How does a small protein grip a surface where oily side chains lie beside charged ones? This site on a CYTH domain-containing protein mixes leucines and isoleucines with acidic residues and exposed backbone, spread over helix, strands and loops. The candidate is a helical minibinder of 66 residues.

Target sequence: MSQQLERERTFLAKELPQEIKTTKPTRIVDIYIPDTPAHSHLRLRQNGKTYEITKKTSVAAGDASEHIEQTIPLTEEEFAALSHCSAKRVAKDRYRVVIDGTLAEIDIFIEDLAGLVLIDFEFDTEAEKNNFTPPSVALADVTQENFIAGGLLAGKTYSAIAPELARFCYKKLS

Starting binder: SGALLNRTASVLGRIIFVFGISDDELYIFARQMIENKLADSGEDLDELKEDLLERTERKYEELMAQ

In silico complex, binder last:
Amino acid sequence: MSQQLERERTFLAKELPQEIKTTKPTRIVDIYIPDTPAHSHLRLRQNGKTYEITKKTSVAAGDASEHIEQTIPLTEEEFAALSHCSAKRVAKDRYRVVIDGTLAEIDIFIEDLAGLVLIDFEFDTEAEKNNFTPPSVALADVTQENFIAGGLLAGKTYSAIAPELARFCYKKLS
Amino acid sequence: SGALLNRTASVLGRIIFVFGISDDELYIFARQMIENKLADSGEDLDELKEDLLERTERKYEELMAQ
């Protein structure tokens, strides 16, 4: 078991960053548990060739930019035993690139959420997180938008979230 | 599918031991796993659920004893 503090800000992408053209993605498949309409607290993940289950806990109520993650590594066989327990599935290709000197994770969603692209920035300090100015490829800060949380996205289609995306003038990307 | 139940119980026991999930969460989790994974087996789902929970409790007790 491991535990870590994550400080992140999440943005809708205006366009695909050029930096992904020279980078290979990692395929991520997440299954959120339990299978209910409410926000699910457990994430079963295939991360390329590794497997895990994670519990996310907010550091402060109402602030989605900081979480404590507790992670249990799984074997492939253990992941397979659990993999059909929930229809709350999301799949994406994750690129790790540097944009304007800052490490970014570019998530290009596939399957039912195809068209959604998110940009996550991770920070070492609270000050860096709070003072960060996003690059021009970032459209809108959605860190605090509930609909974008993985446990609420999972199992939905692009068309189901399109009204929320429209509030930011988001244009579907591929 | 005894091997499948043992693998599932091993993970659930570790989840309880590490994350400390509630009895209600465990029940929902176990039911969804049985319904989604073993529904086509032709076995009684209530019996499978009870078997899974019993195996999970044994795994949890093994972890507590370490």

Every structure and binding effect here is computed, and none is measured. Each round alters the template, meaning the best design so far, and its substitutions are dropped unless they yield a new template.

Round 1 puts asparagine in place of the binder's Val11 and aspartate in place of Met33. What follows?

Result: Predicted binding is greatly reduced. Val11 touches the target's Leu74, Glu78 and Leu82, and Met33 its Leu82 and Cys85, whereas the variant cannot be placed reliably. Polar groups probably suit this largely oily patch poorly, though neither substitution can be blamed alone.

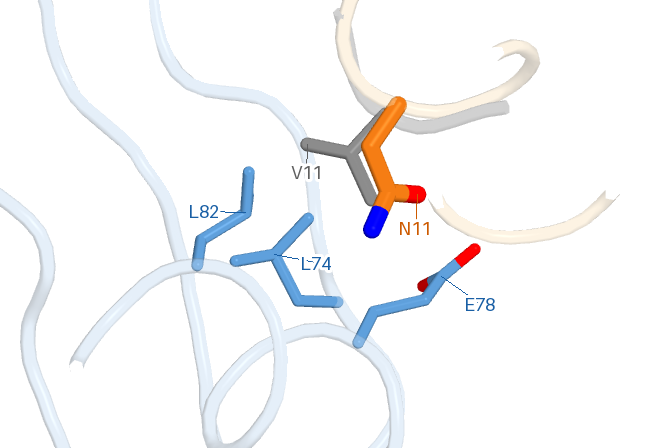
Asparagine in place of Val11 near target Leu74, Glu78 and Leu82, with the old side chain gray, the new one orange and target residues blue. Throughout, dashed lines are the polar contacts of just the one model drawn; the text follows the consensus of the predictions, so the two can differ.

What does proline in place of the binder's Phe19 do?

Result: It is predicted to destabilize the complex severely. Phe19 nestles among the target's Leu42, Ile53, Thr54, Lys55, Gln70 and Ile72, and its backbone hydrogen-bonds to Lys55. No dependable arrangement emerges with proline, which likely leaves that space unfilled and distorts the helix.

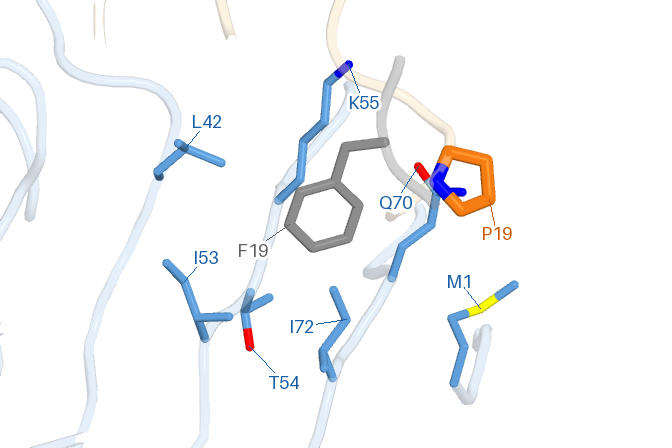
Proline in place of Phe19, overlaid on the template's pose, near target Leu42, Ile53, Lys55 and Ile72.

And glutamine in place of Phe19?

Result: Predicted binding is reduced, and the binder's position is again uncertain. Glutamine fits a helix well, so the loss suggests that the nonpolar ring itself matters.

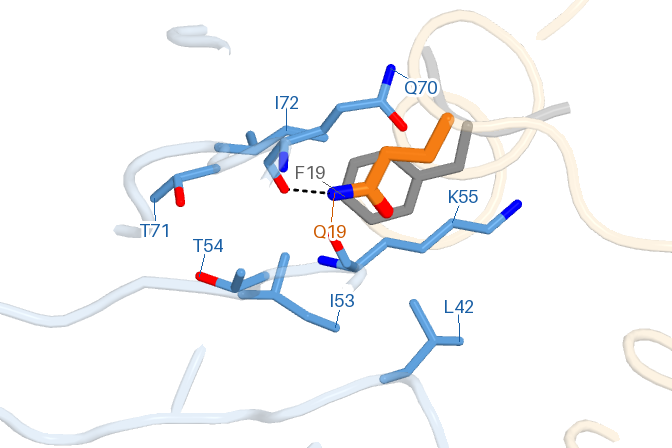
Glutamine in place of Phe19, near target Leu42, Ile53, Lys55 and Ile72.

How does methionine in place of the binder's Phe29 fare?

Result: Predicted binding is essentially unchanged. Methionine meets the target's Ile33 and Leu42, as the ring does, and also reaches Cys85, while several contacts elsewhere shift. A flexible nonpolar chain can apparently stand in for this ring.

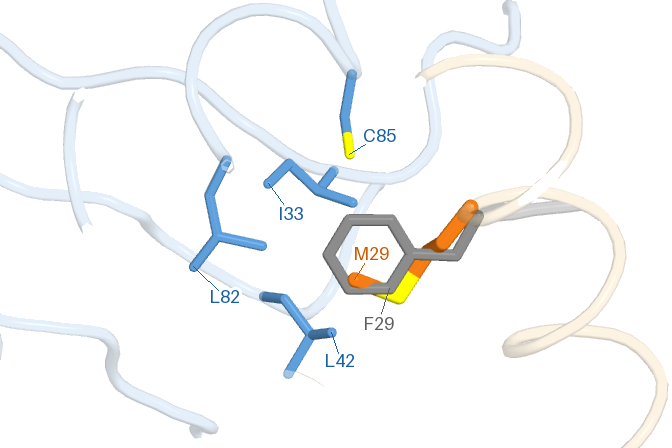
Methionine in place of Phe29, beside target Ile33, Leu42 and Cys85.

What about isoleucine in place of Phe29?

Result: Predicted binding is greatly improved, and this becomes the template. The side chain trades the target's Ile33 and Leu42 for Pro34, while binder Arg14 loses a hydrogen bond to the backbone of target Pro73. A compact, branched shape may fit better by this loop, but the contacts alone do not explain so large a gain.

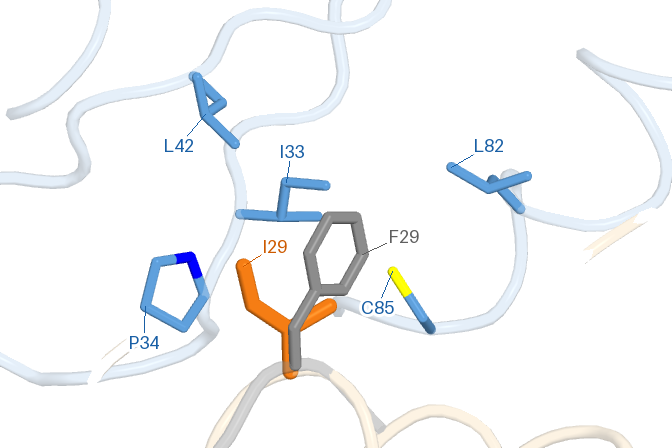
Isoleucine in place of Phe29, beside target Ile33, Pro34 and Leu42.

Round 6 puts serine in place of the binder's Leu4. What happens?

Result: The variant is about level by the score. Serine gives up leucine's contact with target Ala81, and a few other contacts rearrange. That touch near the start of the first helix seems to contribute little.

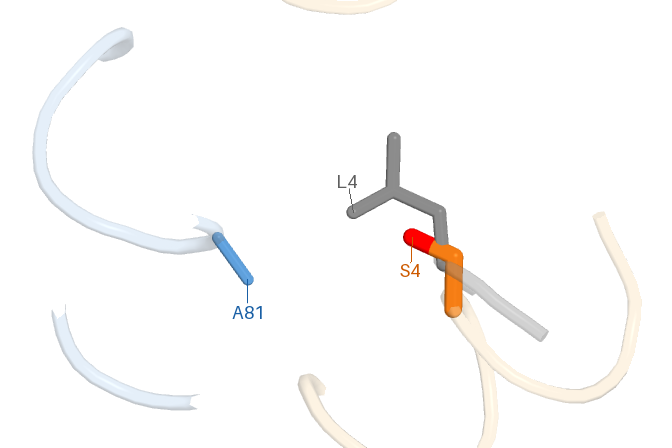
Serine in place of Leu4, with target Ala81.

What comes of threonine in place of the binder's Ser10?

Result: It is predicted to diminish binding. Serine only grazes target Glu78, and threonine finds no lasting partner. Some contacts appear elsewhere, but binder Leu4 and Val11 lose touch with target Ala81 and Leu74, respectively. Threonine's branch may nudge the helix, though the cause is unclear.

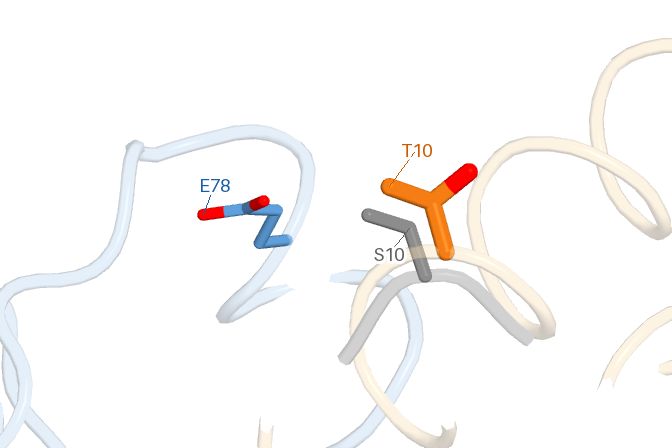
Threonine in place of Ser10, with target Glu78.

How does the binder respond to aspartate in place of Val11 plus histidine in place of Phe19?

Result: The pair is far inferior by the score. The model offers no trustworthy complex, so the new contacts are unknown. Both substitutions bring polar atoms to positions that face target leucines or isoleucines, a plausible cost, but their shares cannot be separated.

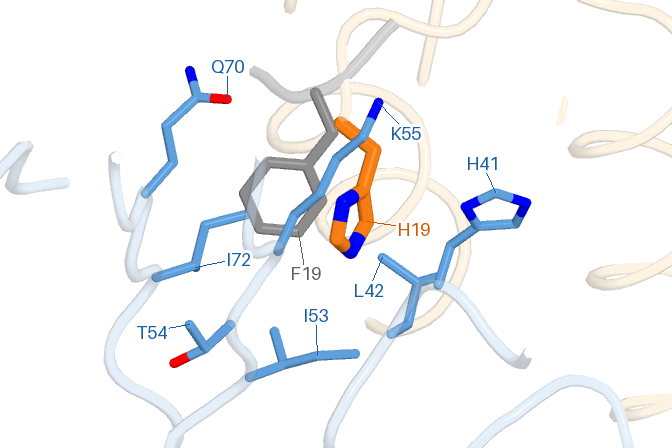
Histidine in place of Phe19, overlaid on the template's pose, near target Leu42, Ile53 and Ile72.

Suppose the binder has glycine in place of Arg14 and aspartate in place of Glu25?

Result: Predicted binding is sharply reduced. In the template, Arg14 forms a salt bridge with target Glu78 and Glu25 rests against target Pro34; the variant has no convincing placement. Glycine removes the charge and tends to loosen helices, which may explain the loss, although the shorter aspartate could contribute.

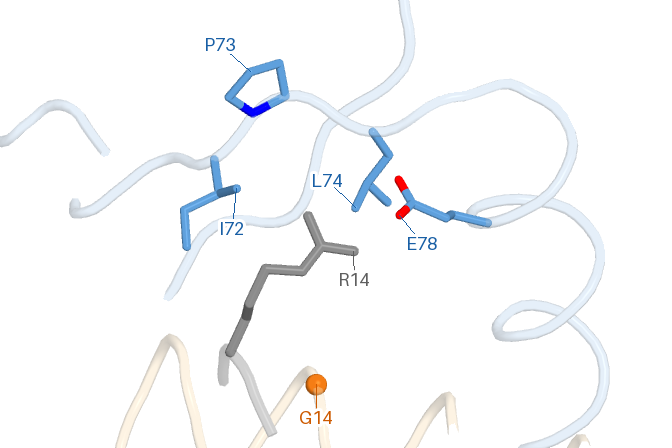
Glycine in place of Arg14, near target Ile72, Pro73 and Glu78.

What is the effect of histidine in place of the binder's Val11?

Result: This substitution is predicted to destabilize the complex greatly. Histidine keeps the target's Glu78 and Leu82 but loses Leu74, and binder Leu4 and Arg7 part from target Ala81 and Glu77. The larger, polar ring probably keeps the helix from seating closely. The earlier rounds with asparagine and aspartate also fit a preference for a small nonpolar residue here.

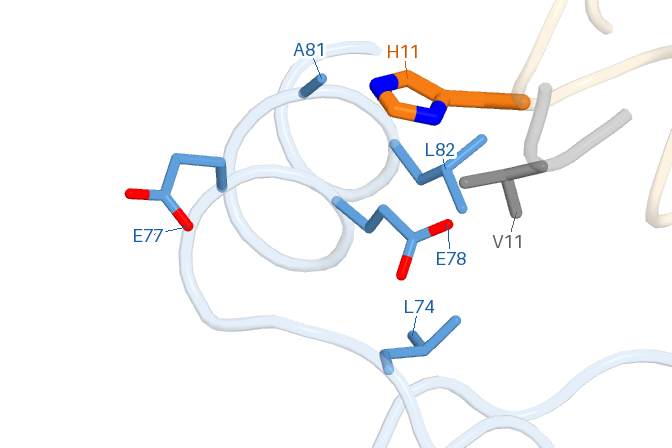
Histidine in place of Val11, among target Leu74, Glu78 and Leu82.

Round 11 brings methionine in place of the binder's Leu4. How does it compare?

Result: Predicted binding stays about the same. Methionine touches target Ala81 just as leucine does. Taken with the serine variant, this suggests a tolerant position.

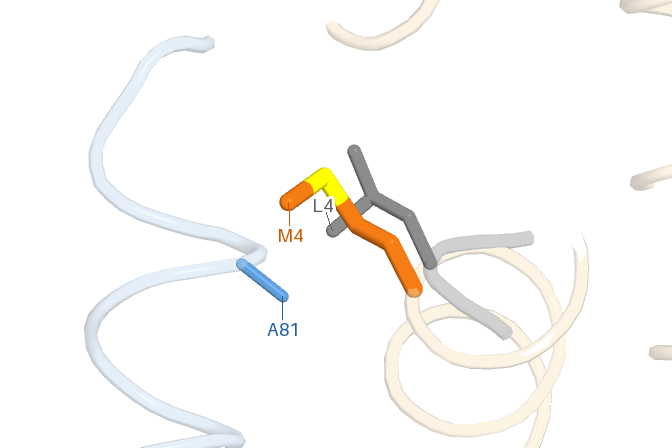
Methionine in place of Leu4, with target Ala81.

What happens with methionine in place of the binder's Gln32?

Result: The design is inferior by the score. Glutamine lies against the target's Pro34 and Asp35 and hydrogen-bonds to the Asp35 backbone. Methionine still touches Asp35 but lacks that bond, a likely reason for the decline.

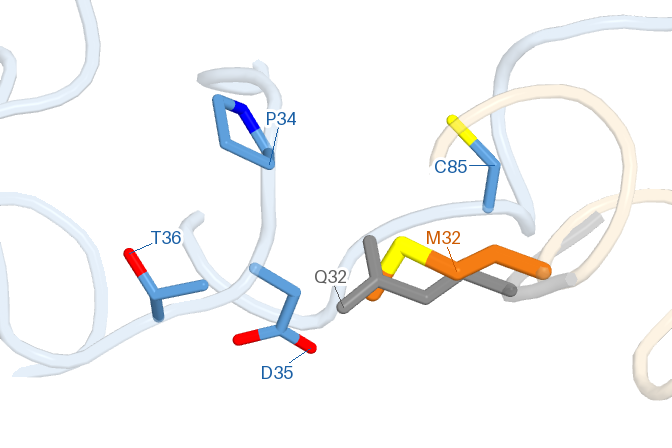
Methionine in place of Gln32, beside target Pro34 and Asp35.

And asparagine in place of the binder's Ile29?

Result: It is predicted to diminish binding greatly. Isoleucine leans on target Pro34, whereas the asparagine variant cannot be positioned with confidence. The two residues are similar in size, so the loss of nonpolar surface is the likelier cause.

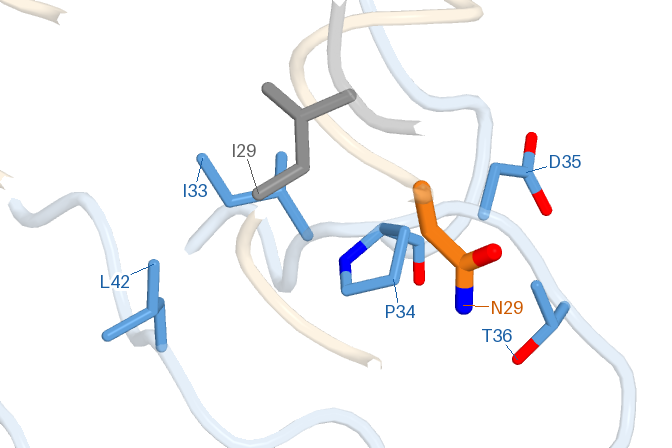
Asparagine in place of Ile29, overlaid on the template's pose, near target Ile33, Pro34 and Leu42.

What does leucine in place of the binder's Met33 bring?

Result: Predicted binding is improved, and leucine joins the template. It retains the target's Leu82 and Cys85, while binder Ile21 gains target Leu42 and binder Ile29 gains target Ile33. Although Val11 loses target Leu74, the shorter side chain may let the second helix settle more snugly.

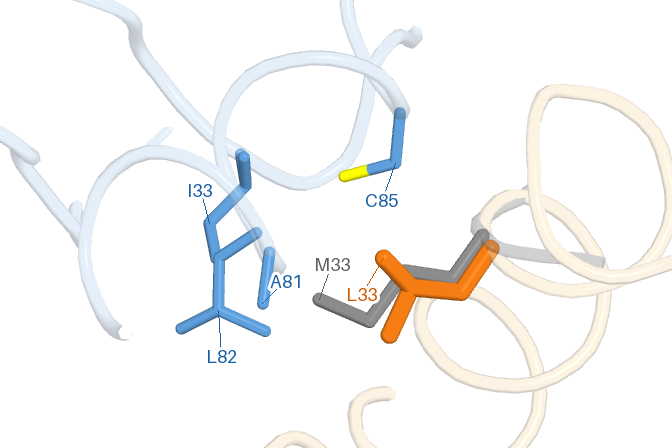
Leucine in place of Met33, facing target Leu82 and Cys85.

How does glutamate in place of the binder's Gln32 perform?

Result: Predicted binding is greatly reduced. The model retains a hydrogen bond to the backbone of target Asp35, but several contacts elsewhere vanish, including the backbone hydrogen bond from binder Val18 to target Gln70. Glutamate has nearly glutamine's shape, so repulsion from the acidic Asp35 is a reasonable inference.

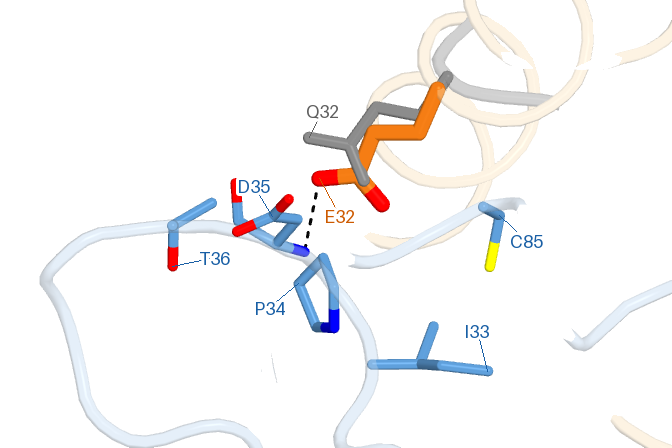
Glutamate in place of Gln32, beside target Pro34, Asp35 and Cys85.

Round 16 puts valine in place of the binder's Leu33. What is the outcome?

Result: Valine is predicted to stabilize the complex and is carried forward. It keeps target Cys85 but no longer reaches Leu82. Binder Lys37 gains hydrogen bonds to the target's His84 and Ala80 backbone, and Val11 regains target Leu74, though Phe19 loses its backbone bond. Less bulk here may allow neighbors to approach the target helix.

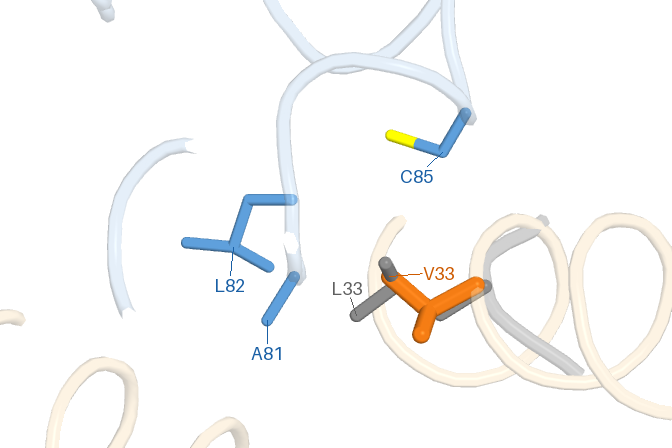
Valine in place of Leu33, facing target Ala81, Leu82 and Cys85.

What if the binder takes asparagine in place of Arg14 and phenylalanine in place of Ile15?

Result: By the score, this variant is far inferior. Arginine's salt bridge to target Glu78 disappears, and its contact with target Ile72 dwindles to a brush. Phenylalanine keeps target Ile53 and adds Leu82, while contacts around binder Val18 and Phe19 shift. Lost charge pairing, crowding by the ring, or both could be responsible.

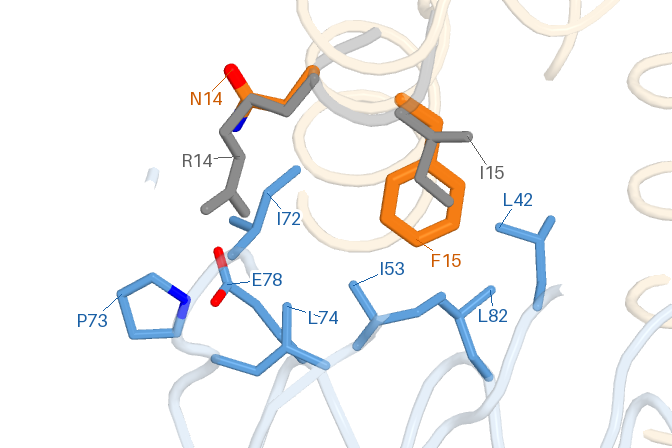
Asparagine in place of Arg14 and phenylalanine in place of Ile15, near target Ile53, Ile72, Glu78 and Leu82.

What if it takes isoleucine in place of Arg7 and methionine in place of Ile15?

Result: The pair is predicted to boost binding, and both enter the template. Ile7 still lies along the target's Glu77 and Glu78, and Met15 against its Ile53. Binder Phe19 recovers its backbone hydrogen bond to target Lys55, and Gln32 gains target Pro34 as Glu25 loses it. Methionine's flexibility may ease the fit, but neither substitution is tested alone.

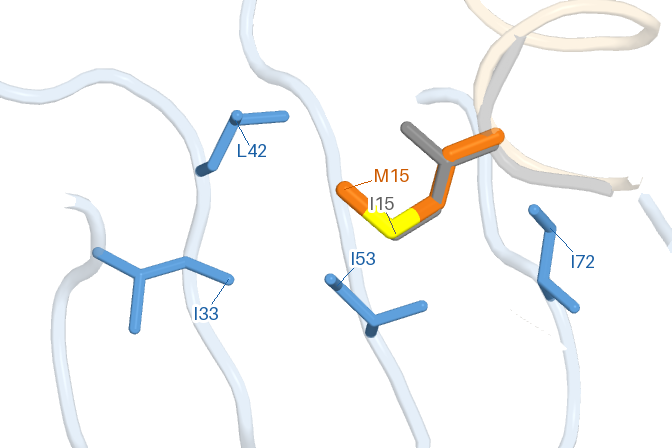
Methionine in place of Ile15, near target Leu42, Ile53 and Ile72.

This template is the best design overall, far superior to the start by the score and with a confidently predicted interface. It differs from the start in carrying Ile7, Met15, Ile29 and Val33.

Final binder: SGALLNITASVLGRMIFVFGISDDELYIIARQVIENKLADSGEDLDELKEDLLERTERKYEELMAQ

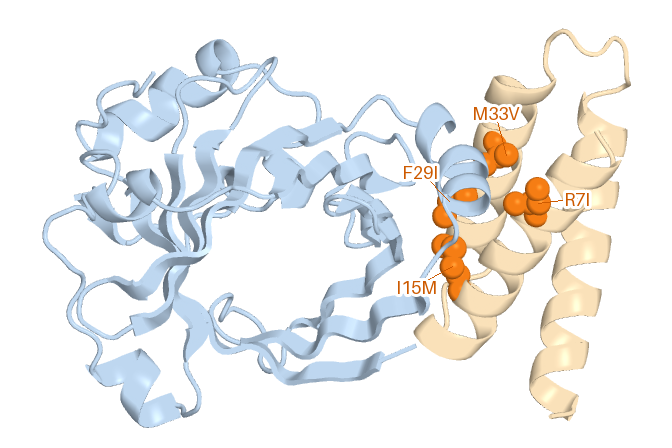
The whole final complex, with the target pale blue, the binder pale orange and side chains that differ from the start as orange spheres.

So what does this target want from a binder?

On the binder's first helix, the predictions favor a small nonpolar Val11 against target Leu74 and Leu82, and an aromatic Phe19 against the strands bearing Leu42, Ile53 and Ile72. They also favor keeping Arg14 opposite target Glu78 and combining Ile7 with Met15, though that evidence comes only from paired substitutions. Position 4 appears forgiving.

On the second helix, they favor compact, branched nonpolar residues: Ile29 by target Ile33 and Pro34, and Val33 by target Cys85. Between them, Gln32 offers a neutral hydrogen-bonding group to the backbone of target Asp35.

The predictions argue against polar replacements at binder positions 11, 19 and 29, proline at 19, threonine at 10, and methionine or especially glutamate at 32. They also suggest that fit matters more than bulk, since the preferred residues at 29 and 33 are smaller than those they replace.